# Mutating a minibinder against an Adlercreutzia MarR family regulator

The target was a MarR family winged helix-turn-helix transcriptional regulator from Adlercreutzia.

Target sequence: MGTARRQREYIGYRVYSTQRALYRSLEACVAEAGLTPGQWNALSQLAEHGAMTQRQLAERLQKEQATVTRSLDRLMQRGLVQRTQNPRDRRANIVEITPAALKLLTDLEPSVTRRNAEMAANISDEDLAVFLKVLDQLEANAERSTGESEAS

Starting binder sequence: LEELRELMRLAAPAMRRMLLYINKLKRKYAGDKEIVKELQELFDELFEGATKFQKKLAKIIEKAMAEEAEEEGGGEEEEQ

Folding the sequences together gives this model.
């Protein structure tokens, strides 16, 4: 029961603690553009995948619809996203990143790239690949457990 | 309506690729300030054109969505 059990219990705390450190690093990096990490993530999804419904964006971000709606309202106020209204269902509104936001992301790209390299410093490509596979498995395991609880 | 949505979906990734590539060129030619200035002007022209394109396409999509909503509920507006 010793080492293997403690590693399982410790993983959750370590992932949480690591996520906090990575969040603060990204926050510092994108702050000069006036973005939070959450805003950066939303804009990055739209820039990479193009326009999508508000529902699809919420699914990609793994966030509640209401939270995404408020975040989008703030981004619209800054001219960083545009919504095409669906009068019957706001979650079917089409959300698109604006050229102004694309410019911000493009201007930040060198800084974010350098920050990402610094975060991966002294980590071999092989270790990183194994780590990402472990994260994928942990997410799948957690989703199965949550799905089983909801079904109950 | 789906074809209009597809055009909107394609626009941002295409613009992102072009803007990123122009910035890559600005870094490659960083030693020549005149070329960097001209590349920035090209970036700005693309940015302005994309802004006009996005605004117009969004209005077209909103109109098309409104017309579909009216067609679903609008049969009773037709007079016999």
């Amino acid at each position: 029961m010793g080492t293997a059990r403690r590693q399982r219990e410790y993983i959750g705390y370590r992932v949480y603690s690591t996520q906090r450190a990575l969040y603060r690093s990204l926050e510092a990096c994108v702050a000069e553009a006036g973005l939070t990490p959450g805003q950066w993530n939303a804009l990055s999804q739209l820039a990479e995948h193009g326009a999508m419904t508000q529902r699809q964006l919420a699914e990609r971000l793994q966030k509640e619809q209401a939270t995404v709606t408020r975040s989008l309202d703030r981004l619209m106020q800054r001219g960083l996203v545009q919504r095409t209204q669906n009068p019957r269902d706001r979650r079917a509104n089409i959300v698109e990143i604006t050229p102004a936001a694309l410019k911000l992301l493009t201007d930040l790209e060198p800084s974010v790239t350098r920050r990402n390299a610094e975060m991966a410093a002294n980590i071999s490509d092989e270790d990183l690949a194994v780590f990402l596979k472990v994260l994928d498995q942990l997410e799948a395991n957690a989703e199965r457990s949550t799905g089983e609880s909801e079904a109950s | 309506l789906e074809e209009l949505r597809e055009l909107m979906r394609l626009a941002a990734p295409a613009m992102r690729r072009m803007l990123l590539y122009i910035n890559k060129l600005k870094r490659k030619y960083a030693g020549d300030k005149e070329i960097v200035k001209e590349l920035q002007e090209l970036f700005d022209e693309l940015f302005e054109g994309a802004t006009k394109f996005q605004k117009k396409l969004a209005k077209i999509i909103e109109k098309a969505m409104a017309e579909e909503a009216e067609e679903e509920g609008g049969g009773e507006e037709e007079e016999q």

All structures here were computer models, and every effect on binding was predicted from them rather than measured.

## Pro13→Ile

Pro13→Ile, in the binder's first helix, scored below the starting design, which remained the template. Proline had rested against the target's Glu48, His49 and Gly50, where a helix gives way to a loop. The isoleucine variant could not be placed reliably on the target, so its contacts were unknown. A branched side chain may have fitted this corner less well than proline's compact ring.

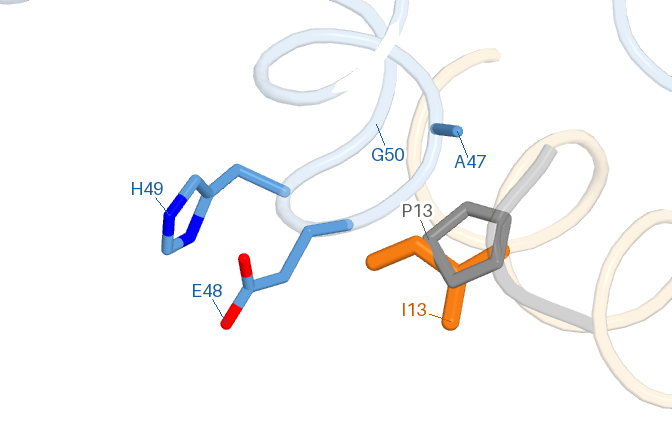
Pro13→Ile laid onto the template's pose, with the old side chain in gray, the new one in orange and the target's Ala47, Glu48, His49 and Gly50 in blue. Only one of the repeated predictions is pictured each time, with dashes for its possible hydrogen bonds; the description keeps to bonds found in a majority of the models.

## Thr51→Asp

In the binder's second helix, Thr51→Asp brought a predicted loss. Threonine had only grazed the target's Pro99, and the variant's position on the target was uncertain. A charged carboxylate may have been unwelcome beside that nonpolar ring, though so faint a contact explained little.

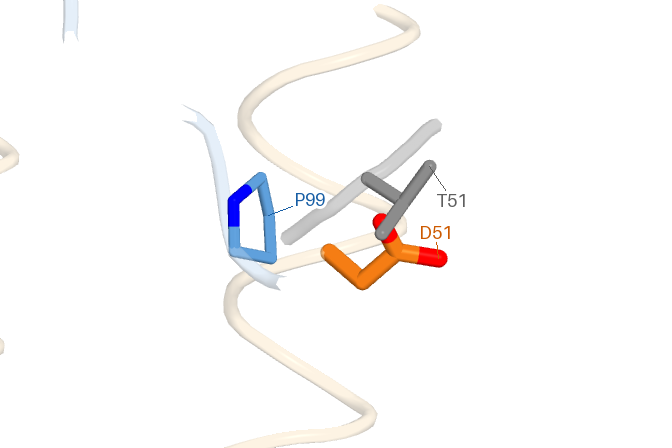
Thr51→Asp beside the target's Pro99.

## Arg16→Tyr

Arg16→Tyr, in the first helix, produced a large predicted gain. Arginine had touched the target's Ala47 and Leu102. Tyrosine kept both and also reached Glu48, Leu105 and Thr106. Its broad ring probably suited this largely nonpolar patch between target helices better than a flexible, charged chain did.

Elsewhere, the binder's Asn23 gained hydrogen bonds to the target's Glu109 and the backbone of Thr106, while binder residues Met8, Met15 and Phe47 lost their packing against the target's Ala51, Leu102 and Ala100, respectively. This variant became the template.

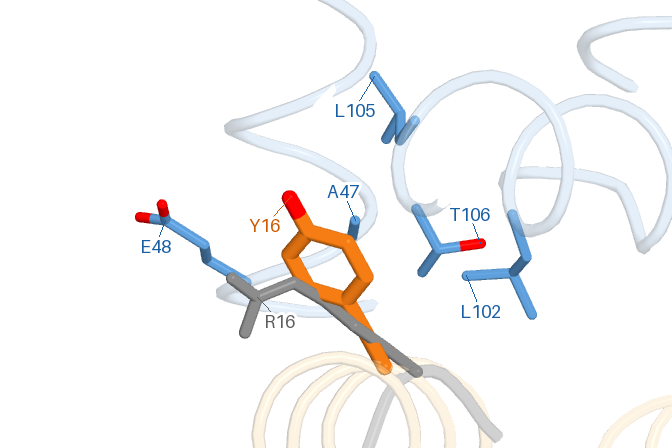
Arg16→Tyr among the target's Ala47, Glu48, Leu102, Leu105 and Thr106.

## Tyr16→His

With Tyr16→His, the design scored below the template. Histidine reached only the target's Ala47 and Leu102, as arginine had, and the binder's Phe43 came away from the target's Lys103. A smaller, more polar ring apparently could not cover the same patch, and tyrosine stayed.

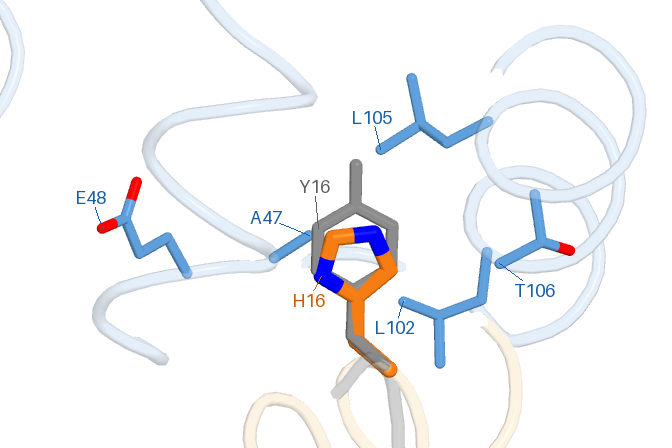
Tyr16→His with the target's Ala47, Glu48, Leu102, Leu105 and Thr106.

## Leu20→Ile

Leu20→Ile left the prediction essentially unchanged. Either side chain lay against the target's Thr106 and Glu109 from the first helix, suggesting that the position of the branch mattered little here. The binder's Phe47 picked up a contact with the target's Leu102 to no evident benefit, and the mutation was not kept.

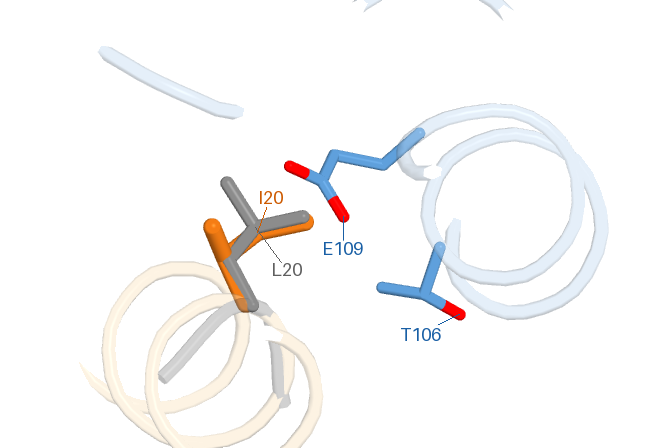
Leu20→Ile next to the target's Thr106 and Glu109.

## Pro13→Trp

Pro13→Trp scored far below the template. Proline's fit against the target's Glu48, His49 and Gly50 gave way to a model with no dependable binding arrangement. Together with the isoleucine result, this suggested little room for a bulky side chain at the end of that target helix.

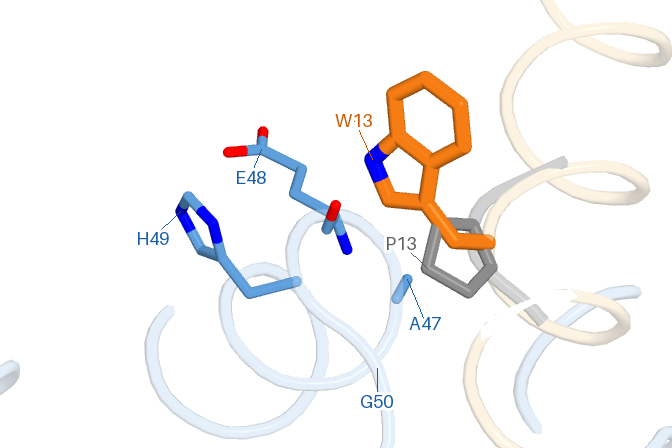
Pro13→Trp laid onto the template's pose near the target's Ala47, Glu48, His49 and Gly50.

## Ala12→Ile and Tyr16→Ile

Pairing Ala12→Ile with Tyr16→Ile led to a large predicted loss. In the template, Ala12 had lightly brushed the target's Ala47 and Ile97, while Tyr16, a helical turn away, covered the patch around Leu102 and Leu105. The variant gave no trustworthy docked model. Crowding at position 12 and removal of the ring at position 16 were both plausible causes, but they could not be separated.

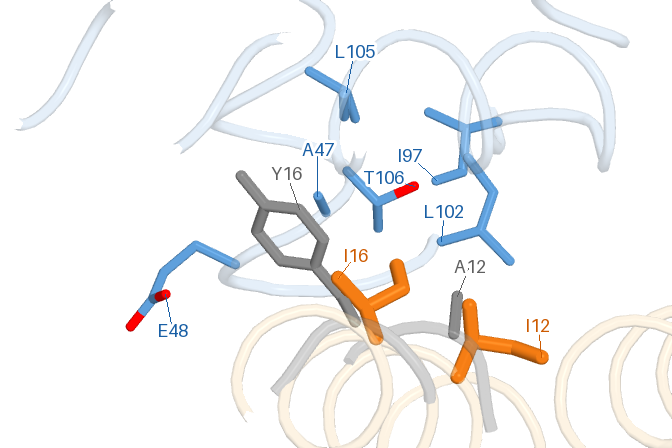
Ala12→Ile and Tyr16→Ile with the target's Ala47, Glu48, Ile97, Leu102, Leu105 and Thr106.

## Tyr16→Arg and Asn23→Ser

The variant carrying Tyr16→Arg and Asn23→Ser scored far below the template. Arginine again met only the target's Ala47 and Leu102. Serine, shorter than asparagine, lost the hydrogen bonds to the target's Glu109 and Thr106 backbone, and the binder's Leu19 also slipped off Thr106. New packing along the second helix did not make up the difference. Given the earlier comparison of arginine and tyrosine alone, position 16 probably accounted for much of the loss.

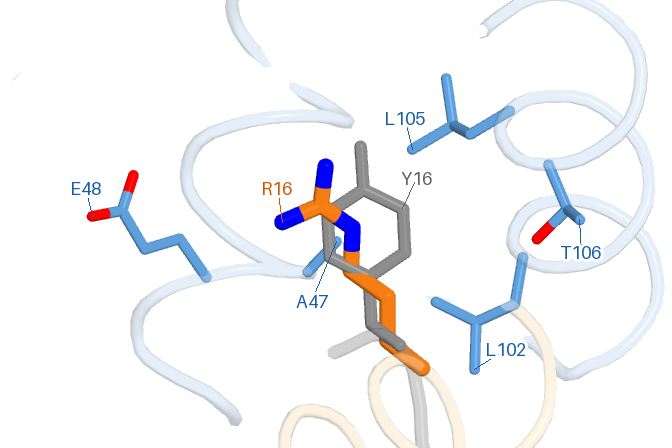
Tyr16→Arg facing the target's Ala47, Glu48, Leu102, Leu105 and Thr106.

## Met15→Glu and Asn23→Val

Met15→Glu and Asn23→Val, both in the first helix, together gave a predicted loss. Position 15 only skimmed the target's Leu102 before and after, but now put a charge near that leucine. Valine's side chain could not replace asparagine's hydrogen bonds to the target's Thr106 and Glu109. The binder's Tyr16 and Leu19 also lost contact with the target's Glu48 and Thr106, respectively. Either mutation could have been responsible.

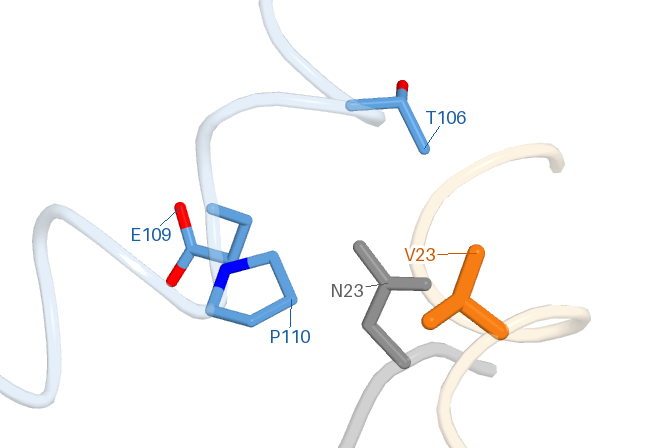
Asn23→Val near the target's Thr106, Glu109 and Pro110.

## Leu20→Thr and Phe47→Val

Combining Leu20→Thr with Phe47→Val yielded a predicted gain. Threonine made only glancing contact with the target's Thr106, where leucine had leaned on both Thr106 and Glu109. In the second helix, valine kept phenylalanine's contact with the target's Pro99 but gave up Lys103.

Binder residues Met8, Ala50 and Gln54 settled against the target's Ala51, Pro99 and Glu96, respectively, while some other contacts disappeared, including the hydrogen bond from the binder's Asn23 to the target's Glu109. The smaller side chains may have let the helices seat differently, although neither could be credited alone. Both mutations entered the template.

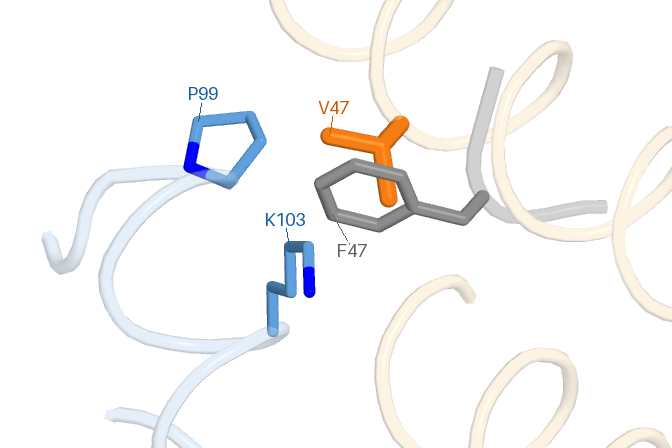
Phe47→Val beside the target's Pro99 and Lys103.

## Met8→Gln and Ala58→Arg

The variant with Met8→Gln and Ala58→Arg scored above the template. In the first helix, glutamine preserved methionine's packing against the target's Ala51 and Glu96 and added a hydrogen bond to Glu96. An amide can donate such a bond to a carboxylate, which methionine's side chain cannot.

In the second helix, alanine had just reached the target's Gln82, whereas arginine stretched loosely across the strand residues Gln82, Arg83, Thr84 and Glu96. Its positive charge may also have complemented Glu96. Their separate contributions were unknown, and both mutations were carried forward.

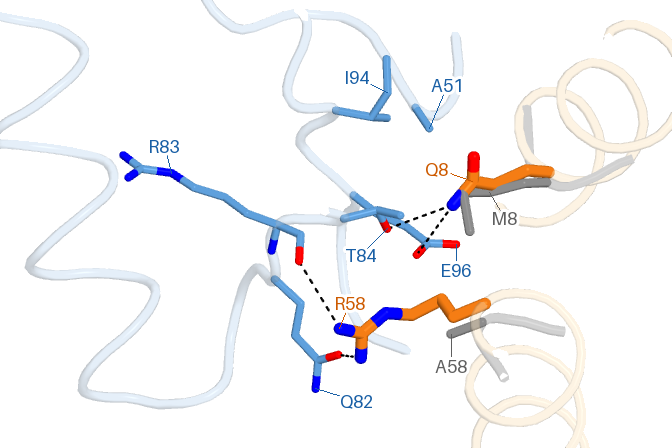
Met8→Gln and Ala58→Arg with the target's Ala51, Gln82, Arg83, Thr84, Ile94 and Glu96.

## Met65→Tyr

Met65→Tyr, farther along the second helix, scored about level with the template. Methionine had hardly met the target's Thr84 and Gln85, while tyrosine lay against Gln85, Asn86 and Pro87. The binder's Gln54 also gained contact with the target's Pro99. Covering more of the outlying loop seemed to offer little, and methionine stayed.

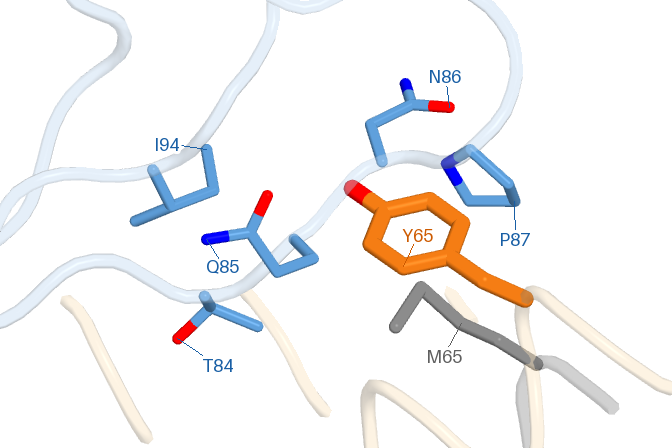
Met65→Tyr alongside the target's Thr84, Gln85, Asn86, Pro87 and Ile94.

## Pro13→Thr and Asn23→Tyr

Making Pro13→Thr and Asn23→Tyr together resulted in a large predicted loss. Threonine held on to the target's His49 but lost Glu48 and Gly50. Asn23 had by now been only loosely near the target's Thr106 and Asp107, and its replacement pressed against Thr106 and Pro110. Meanwhile, the binder's Tyr16 lost its own contact with Thr106. The result agreed with the other replacements of Pro13, though the new tyrosine may also have disturbed the fit.

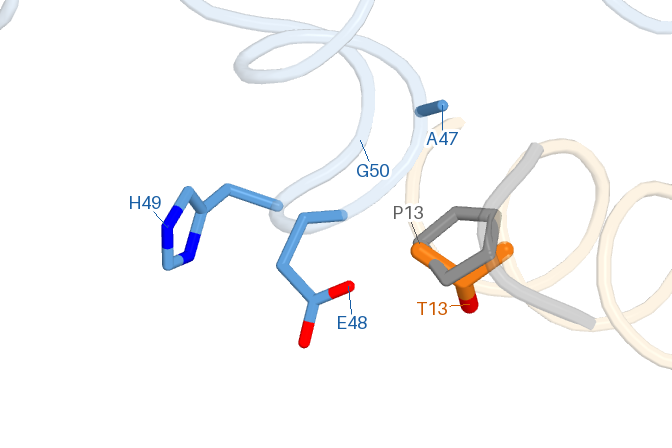
Pro13→Thr by the target's Ala47, Glu48, His49 and Gly50.

## Arg5→Lys and Arg9→Ala

Arg5→Lys and Arg9→Ala, early in the first helix, made no appreciable difference to the prediction. Lysine sat more fully against the target's Ile94 than arginine had, and position 9 remained at the fringe of the target's His49, Gly50 and Ala51. The binder's Gln54 and Ile61 added packing against the target's Pro99 and Thr84, respectively. Neither arginine appeared essential, but the template kept both.

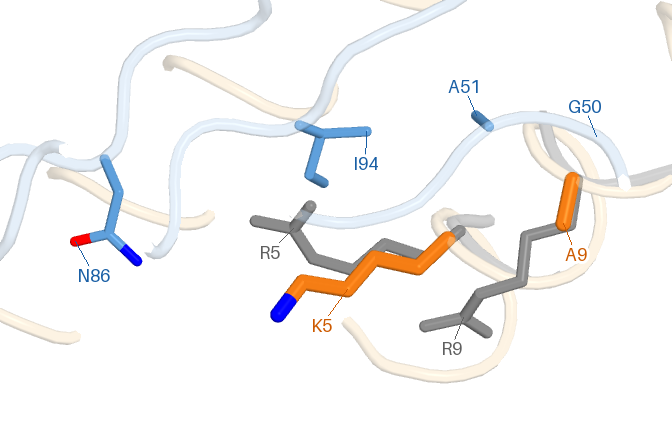
Arg5→Lys and Arg9→Ala near the target's Gly50, Ala51, Asn86 and Ile94.

## Ala11→Gln

Ala11→Gln scored on a par with the template. Alanine had made no consistent contact with the target, and the longer glutamine only just reached the target's Glu96. This first-helix position probably lay too far toward the edge of the interface for an amide to help, and it remained alanine.

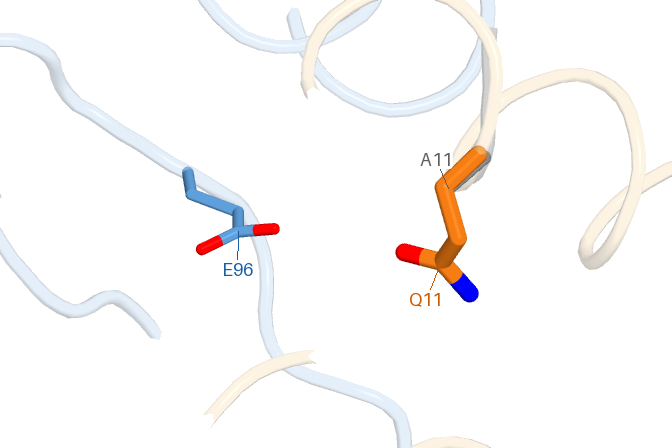
Ala11→Gln and the target's Glu96.

## Tyr16→Phe and Phe43→Asn

Together, Tyr16→Phe and Phe43→Asn were predicted to be roughly neutral. Phenylalanine at position 16 retained the contacts with the target's Ala47, Leu102, Leu105 and Thr106 and added Glu48, suggesting that tyrosine's ring mattered more than its hydroxyl.

In the second helix, Asn43 largely let go of the target's Lys103, which the binder's Val47 picked up. The binder's Arg27 also formed a salt bridge with the target's Glu109. Opposing effects could have cancelled out, and neither mutation was adopted.

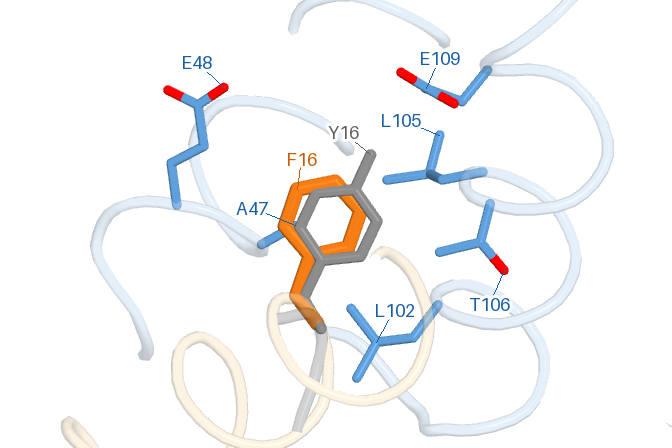
Tyr16→Phe among the target's Ala47, Glu48, Leu102, Leu105, Thr106 and Glu109.

## The final design

The best design carried Met8→Gln, Arg16→Tyr, Leu20→Thr, Phe47→Val and Ala58→Arg. It scored far above the start, and its interface was modelled with confidence.

Final binder sequence: LEELRELQRLAAPAMYRMLTYINKLKRKYAGDKEIVKELQELFDELVEGATKFQKKLRKIIEKAMAEEAEEEGGGEEEEQ

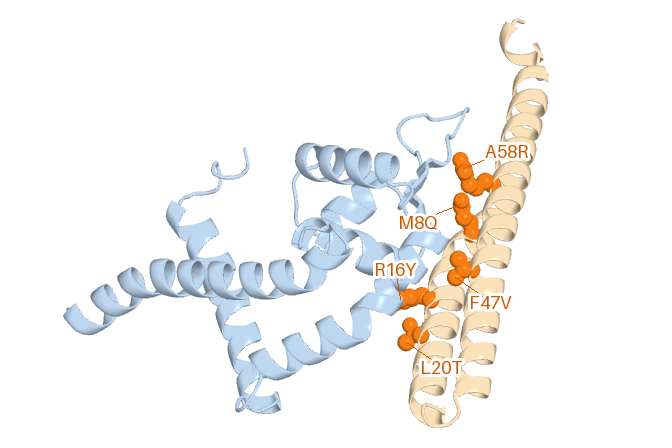
The whole final complex, with the target in pale blue, the binder in pale orange and the side chains that differ from the start as orange spheres.

## What this target wants from a binder

The predictions most clearly favored a six-membered aromatic ring at binder position 16, spanning the target's Ala47, Leu102, Leu105 and Thr106. Tyrosine served well, and phenylalanine appeared comparable in a paired variant. They also favored proline at position 13, against the target's Glu48, His49 and Gly50. Nearby, the binder's nonpolar Met15 and Leu19 helped cover Leu102 in the final model.

Around the target's Glu96, the best design used polar side chains. The binder's Gln8 and Gln54 both hydrogen-bonded to it, Gln54 also bonded to the target's Ile97 backbone, and Arg58 lay close by. The binder's small Val47 and Ala50 covered the target's Pro99, with Phe43 against Lys103. Valine was favored jointly with Thr20, which hydrogen-bonded to the target's Glu109 in the final model.

The predictions argued against replacing Pro13, against arginine or histidine at position 16, and against aspartate at position 51. They also disfavored isoleucines at 12 and 16 together. Every variant that replaced Asn23 scored lower, though each carried another mutation as well. Extra contact at the margins, through positions 5, 11 or 65, brought no predicted gain.